Binding the DsbD N-terminal domain

The target is a thiol:disulfide interchange protein DsbD N-terminal domain-containing protein from Bacteroidota.

Target sequence: MQSFILFYLLFFFSISNFSQSPVTWKVSFQKNENIISFDAKIDNNWHLYAVELPSPNQGPLPTKFHFNSSNNFSLIGKIQEQKPQIKYDENFGVKIAYFENKTTFKQKIGIHKDCLQISGFIEYMTCNDKTCYPYKFEFKTMINPPN

Starting minibinder: DDDDDEEFKREIEQIIEAYRDIQEAYERDDDGDDDDIIAIIEKIEALLKRIEKLIDRIEDSDDDNDEKERRIKLLRALIAMLKKLKRKLKKKLQ

Here is the predicted structure of the unmutated complex.
């Protein structure tokens, strides 16, 4: 009895220690336009880097979208992002591009028959005044839900 | 080889965790005591060396080129952040 209780406590404690991101993602499908929208809500005093950075090799990790491949859909063009803020970072000697508060990324897709859902993940970094952290957000969105 | 891919994944996860520990130690350092700052700098230098070694091993591996590039890009972004923090901490010691 006591050994089972200790085992459950250790297992539960390990699960509850997972780090949370200051960026909250909402993924939705806009059926009329065949667009997947990725809405980022960015906590106060944090910022999220853009997909396209002026100097991608000398700064924070750019936001990158990965889609799990399937014969049931295709990607049309690249990820579309809103216009980011630009600043020169004297510590890195490069320009950086970023968002605050909220932003939306969009991916147009071509849907083939039998496509029920699309999944993937987002790799990104977010920073406040002192620190930066890398995160990964796994997503899926329903395209043609079953009847 | 699948075993090499899983080994690199595990090492990258360990590096990200060490990176988070360094950043959290910096956030907790309210008074800026020189001994605490020096300890953080030493952790940064050790982690930088560890990351550089892993990049070399990934570059020399038989893994897929797209996967290599993605992993190296993440590791170089962590190097850039650690070097930024190290410079900031060294200014506090002056």
């Amino acid at each position: 009895m006591q050994s089972f209780i200790l085992f459950y406590l250790l297992f539960f404690f390990s699960i509850s220690n997972f780090s949370q991101s200051p960026v909250t993602w909402k993924v939705s499908f806009q059926k009329n336009e065949n667009i997947i929208s990725f809405d980022a809500k960015i906590d106060n005093n944090w910022h999220l880097y853009a997909v396209e950075l002026p100097s991608p090799n000398q700064g924070p990790l750019p936001t990158k979208f990965h889609f799990n491949s399937s014969n049931n859909f295709s990607l049309i063009g690249k990820i579309q992002e809103q216009k980011p803020q630009i600043k020169y970072d004297e510590n890195f000697g490069v320009k950086i591009a970023y968002f605050e508060n909220k932003t939306t990324f969009k991916q147009k897709i071509g849907i083939h028959k039998d496509c029920l859902q699309i999944s993937g993940f987002i790799e990104y970094m977010t920073c406040n005044d002192k620190t930066c952290y890398p995160y990964k957000f796994e997503f899926k969105t329903m395209i043609n839900p079953p009847n | 080889d699948d075993d090499d891919d899983e080994e690199f994944k595990r090492e990258i996860e360990q590096i990200i965790e060490a990176y988070r520990d360094i950043q959290e130690a910096y956030e907790r350092d309210d008074d800026g005591d020189d001994d605490d700052i020096i300890a953080i700098i030493e952790k940064i230098e050790a982690l930088l060396k560890r990351i550089e070694k892993l990049i070399d091993r990934i570059e020399d591996s038989d893994d897929d080129n797209d996967e290599k590039e993605r992993r190296i890009k993440l590791l170089r972004a962590l190097i850039a952040m650690l070097k930024k923090l190290k410079r900031k901490l060294k200014k506090k010691l002056q």

All structures and binding changes here are computed predictions, not laboratory measurements.

True or false: A80→T, in the binder's helix 3, weakens binding? False, it is predicted to strengthen it. A80 lies against target G59 and F92, whereas T80 touches only F92. The pose shifts, bringing binder I16 against target P134, Y19 against target Y133 and Q23 into a hydrogen bond with target T131, while binder Y26 and E27 let go of target K130 and T131. The benefit may come from this reseating around a larger side chain. This design becomes the running best.

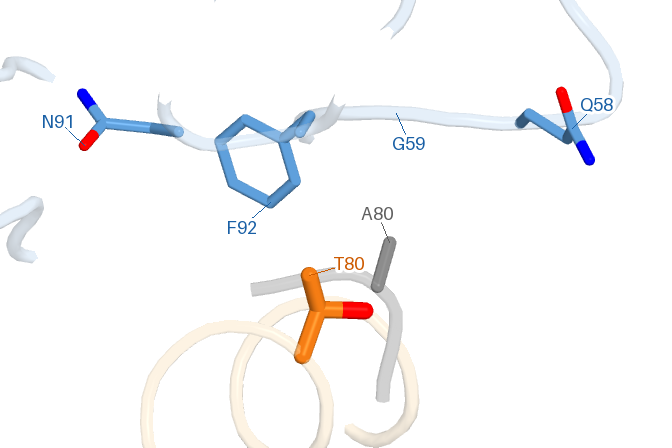
A80→T beside target G59, N91 and F92, with the old side chain gray, the new one orange and target residues blue. Here and below, any dashes link polar atoms that lie close in one sampled model; a bond that most other predictions lack is treated as absent in the text.

Is R70→Y + L74→V deleterious to binding? Yes, the predicted harm is large. On helix 3, R70 forms a salt bridge with target E123 and a hydrogen bond to the backbone of target P62. Tyrosine rests on target L61, K64 and E123 but makes neither polar link. A turn away, the shorter V74 keeps target L61 and loses P134. Either loss could matter, and both swaps are dropped.

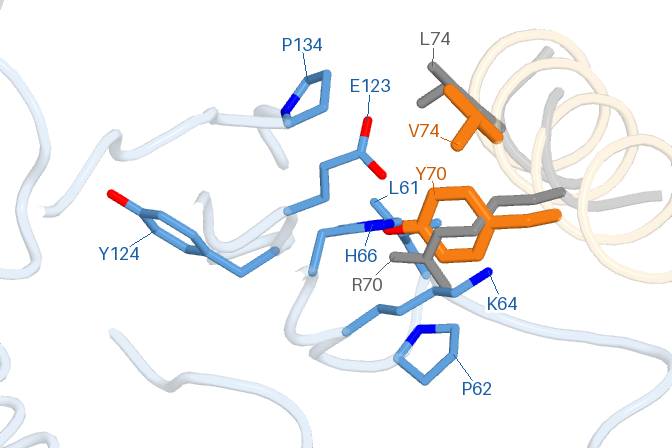
R70→Y + L74→V with target L61, P62, K64, E123 and P134.

Does I16→F + Y19→M leave the target bound more firmly than the running best does? No, far less firmly in the prediction. On helix 1, I16 touches target P134, while Y19 leans on target Y133 and hydrogen-bonds to the C132 backbone. Methionine lacks tyrosine's hydroxyl and phenylalanine needs more room than isoleucine, but this design cannot be placed reliably, so neither explanation can be checked. The running best stays.

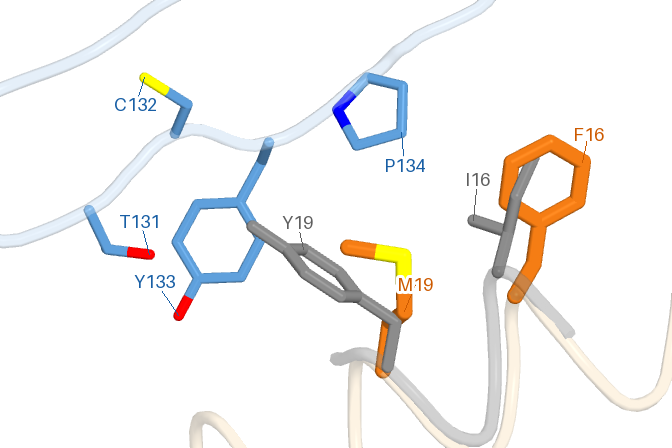
I16→F + Y19→M laid onto the earlier pose, near target C132, Y133 and P134.

Which better describes I16→V alone: a stronger binder than the running best, or a weaker one? Neither; its predicted binding is about equivalent. Valine is a carbon shorter than isoleucine yet still meets target P134, suggesting that either branched hydrophobic side chain suits the proline ring. I16 is retained.

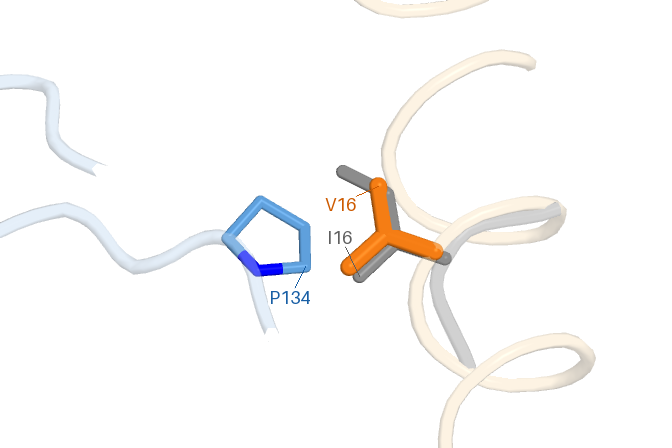
I16→V next to target P134.

How does A77→V stack up against the running best? Behind it in predicted binding. On helix 3, A77 sits against target F92 and M125. Valine keeps both and adds L61. Elsewhere, binder E27 gains a hydrogen bond to target N128 and binder M81 leaves target T131. Extra hydrophobic contact would ordinarily help, so the contacts do not clearly explain the decline. The swap is set aside.

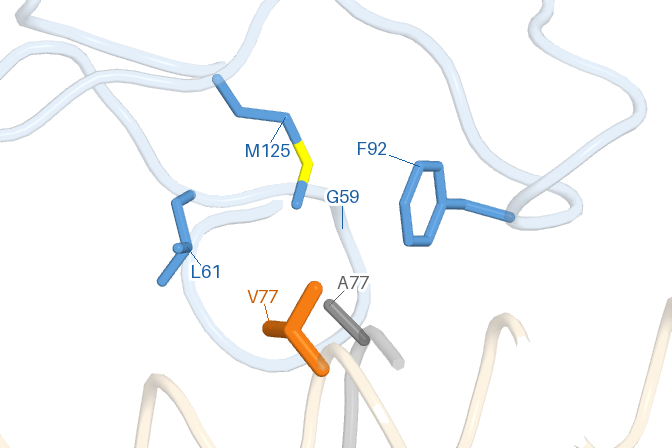
A77→V among target G59, L61, F92 and M125.

Is E24→D + A77→T + K88→Q favourable or unfavourable? Strongly unfavourable, as modelled. On helix 1, E24 only grazes target S19 and Y133, and D24 only Y133. Binder position 88 makes no lasting contact with either side chain. T77 keeps alanine's contacts with target F92 and M125, but brings a hydroxyl to these nonpolar neighbours. That is a plausible cost, though the swap is not tested alone. None of the three is kept.

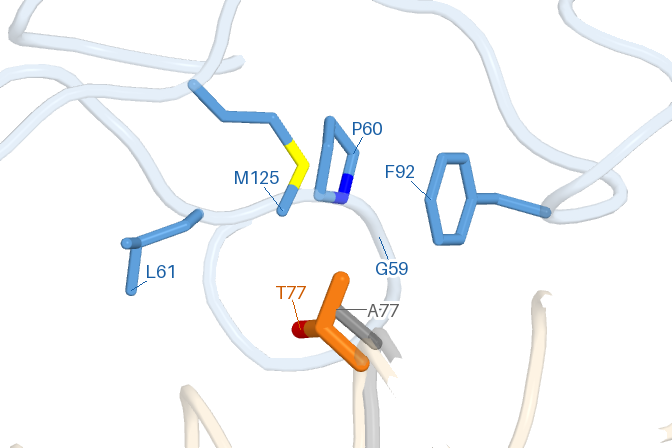
A77→T with target G59, L61, F92 and M125.

True or false: Y19→H + K73→Q + A77→V makes a weaker binder? False, the prediction is a stronger one. H19 preserves tyrosine's contacts with target Y133 and the C132 backbone, and adds a hydrogen bond to T131, which suits a ring with two nitrogens. On helix 3, Q73 keeps lysine's contacts with target L61 and the P56 backbone, trades P62 for N57, and adds a hydrogen bond to the G59 backbone. Its amide can both donate and accept, a good match for exposed loop backbone.

V77 now touches target G59 and C132 as well as F92 and M125. Since this swap hurts alone, its companions either change its fit or outweigh its cost. All three enter the running best.

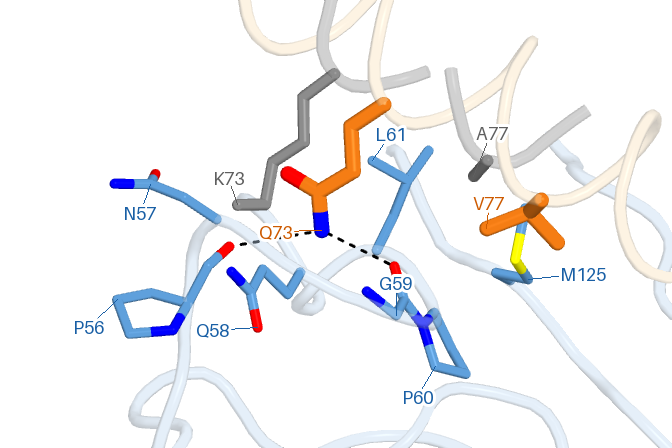
K73→Q + A77→V with target P56, N57, G59, L61 and M125.

Is R20→Q deleterious to binding? Yes, it is predicted to be severely so. Both side chains lie on target Y133 from helix 1, but neighbouring binder H19 loses its hydrogen bond to the target C132 backbone. New contacts from binder M81 to target K130 and binder K84 to target N91 apparently do not compensate. Arginine's length or charge may help position the helix, and R20 stays.

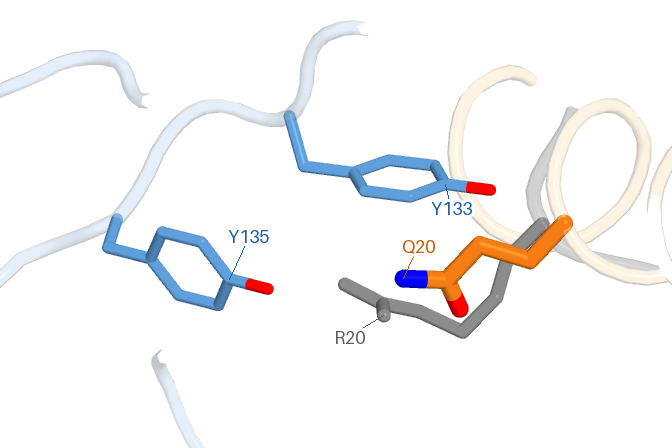
R20→Q beside target Y133 and Y135.

Would R20→V hold the target more firmly than the running best does? No, the computed binding is far weaker. Valine also touches target Y133, and again binder H19 loses its bond to target C132, while binder M81 parts from target F92. With polar and hydrophobic replacements both failing, merely touching that tyrosine seems insufficient. Arginine is retained.

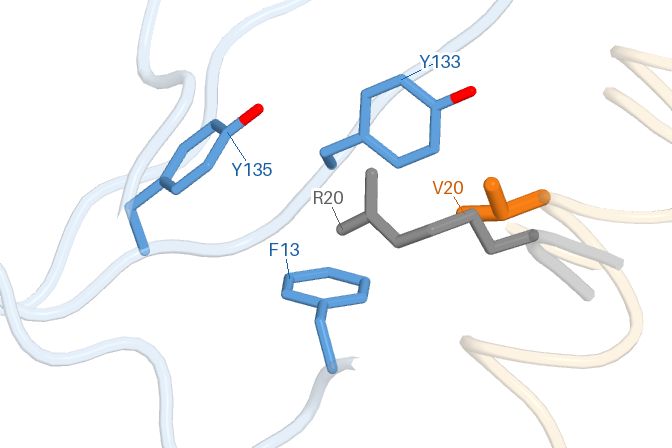
R20→V near target F13, Y133 and Y135.

Is H19→K + R50→F + M81→V better described as a stronger binder or a weaker one? A much weaker one, by prediction. K19 keeps the hydrogen bonds to target T131 and C132 but loses histidine's contact with Y133, and binder Q23 leaves target T131. Position 50, on helix 2, has no regular partner on the target. On helix 3, V81 keeps target T131 and C132 while giving up methionine's reach to N91 and F92. The missing ring at 19 may matter, but this design cannot separate the effects. It is discarded.

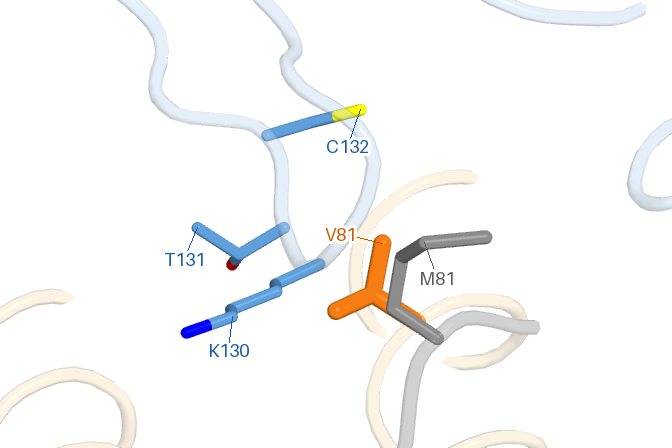
M81→V near target K130, T131 and C132, with the old binder laid onto the new pose.

How does L74→F compare with the running best? Its modelled binding falls far behind. L74 spans target L61 and P134, whereas phenylalanine touches M125 and P134. Helix 1 gains contacts, including a salt bridge from E27 to target K130, but H19 loses its bond to the target C132 backbone. The bulky ring may disturb how the helices sit. L74 remains.

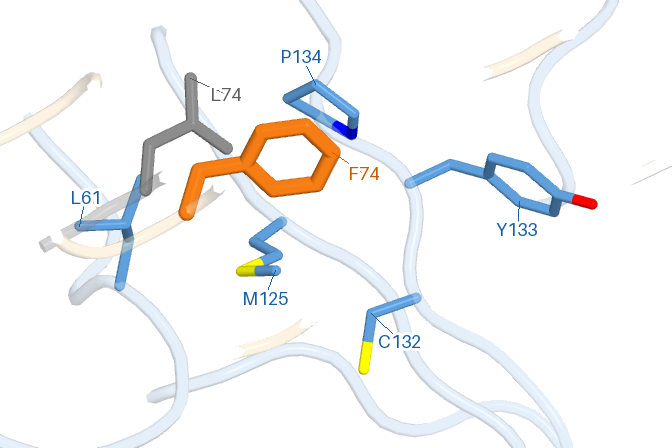
L74→F among target L61, M125, C132 and P134.

Does Q23→E + R70→S + V77→P count as favourable or unfavourable? It is predicted to be highly unfavourable. In the running best, Q23 touches target T131, R70 pairs with target E123, and V77 nestles against target G59, F92, M125 and C132. No dependable pose emerges for the new design. Serine cannot make the salt bridge and proline tends to break a helix, so there is more than one plausible cause. The swaps are dropped.

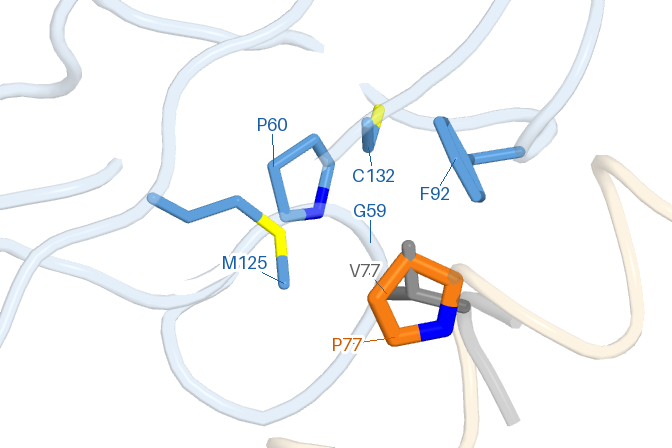
V77→P laid onto the earlier pose, with target G59, F92, M125 and C132.

True or false: I16→Y + R70→F + Q73→F weakens binding? True, and by a large predicted margin. Tyrosine adds bulk where I16 meets target P134. The phenylalanines can supply neither R70's salt bridge nor Q73's hydrogen bonds to target P56 and G59. Lost polar links are a reasonable suspicion, although the binder's placement is too uncertain to show new contacts. The running best is unchanged.

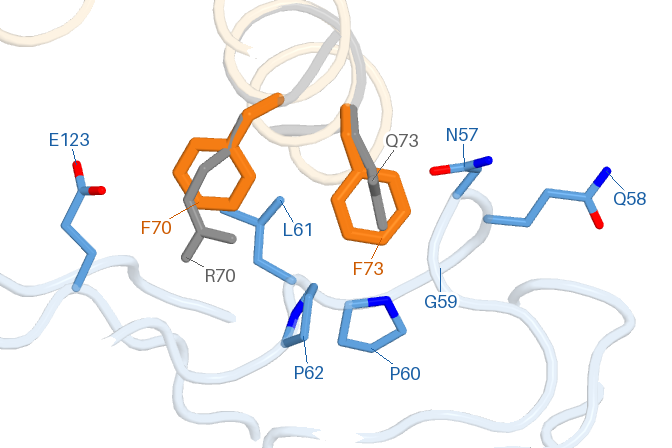
R70→F + Q73→F laid onto the earlier pose, near target N57, G59, P62 and E123.

Is Q23→R + E69→D + L74→R deleterious? Yes, predicted binding drops sharply. Beforehand, Q23 rests on target T131, E69 on helix 3 just brushes target N57, and L74 lies against target L61 and P134. A charged arginine would probably suit that last, hydrophobic site poorly, but without a trustworthy pose no single swap can be blamed. None carries forward.

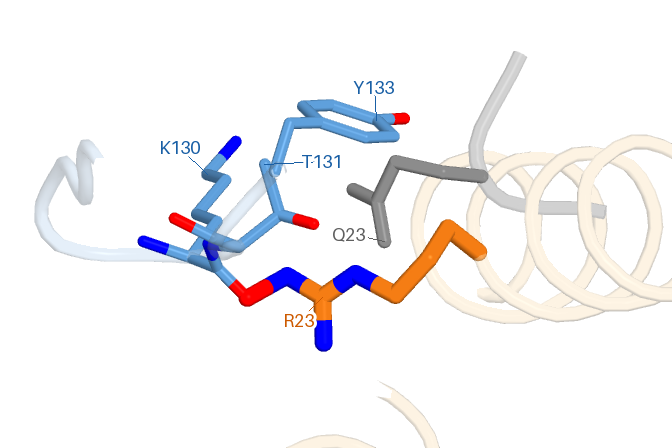
Q23→R with target K130, T131 and Y133.

Does R57→K + M81→V leave the target bound more firmly than the running best does? Yes, more firmly in the prediction. Binder position 57, on helix 2, makes no consistent target contact before or after. V81 again keeps target T131 and C132 and releases N91 and F92. Binder K84 now rests on target N91, while binder E67 comes near the like-charged target E123. Location makes the compact valine the likelier contributor, though it is never tested alone, and its earlier poor showing may reflect the swaps that accompanied it. Both swaps are kept.

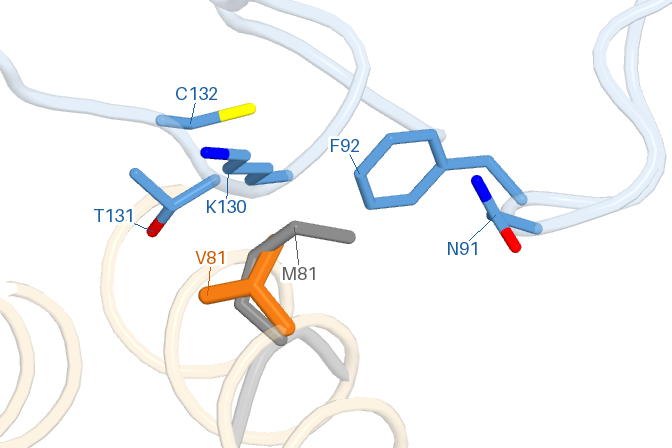
M81→V among target N91, F92, T131 and C132.

This design is the overall best. It carries Y19→H + R57→K + K73→Q + A77→V + A80→T + M81→V and is predicted to bind far better than the start, with a confidently modelled interface.

Final sequence: DDDDDEEFKREIEQIIEAHRDIQEAYERDDDGDDDDIIAIIEKIEALLKRIEKLIDKIEDSDDDNDEKERRIQLLRVLITVLKKLKRKLKKKLQ

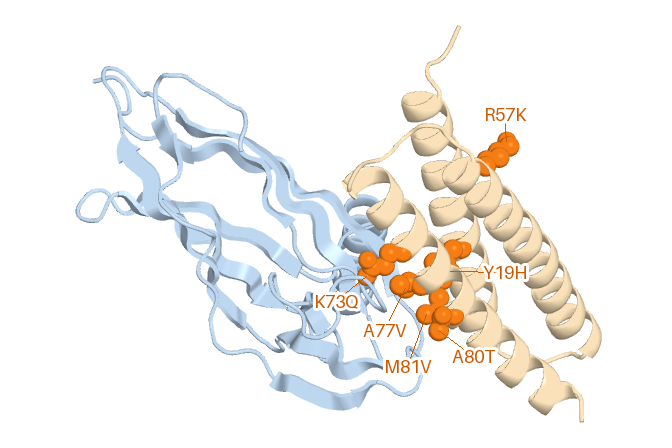
The whole final complex, with the target pale blue, the binder pale orange and side chains that differ from the start as orange spheres.

The predictions favour a binder that grips this target with helices 1 and 3. On helix 1, they favour isoleucine or valine at 16 against target P134, a hydrogen-bonding ring such as histidine at 19 for target T131, C132 and Y133, and arginine at 20, which in the final design also hydrogen-bonds to target Y135. Binder Q23 adds contact with target T131 and Y133.

On helix 3, they favour modestly sized side chains in the middle: L74, V77, T80 and V81 together cover target L61, F92, M125, C132 and P134, though valine at 77 appears in an improvement only alongside H19 and Q73. Polar residues flank this patch, with R70 pairing with target E123, Q73 bonding to the backbone of target P56 and G59, and K84 to that of target D129.

The clearest things to avoid are glutamine or valine at binder position 20 and phenylalanine at 74. Designs with several swaps also warn, less directly, against removing the charge at 70 or the ring at 19, adding a charge at 74, placing aromatics at 16 or 73, and putting threonine or proline at 77.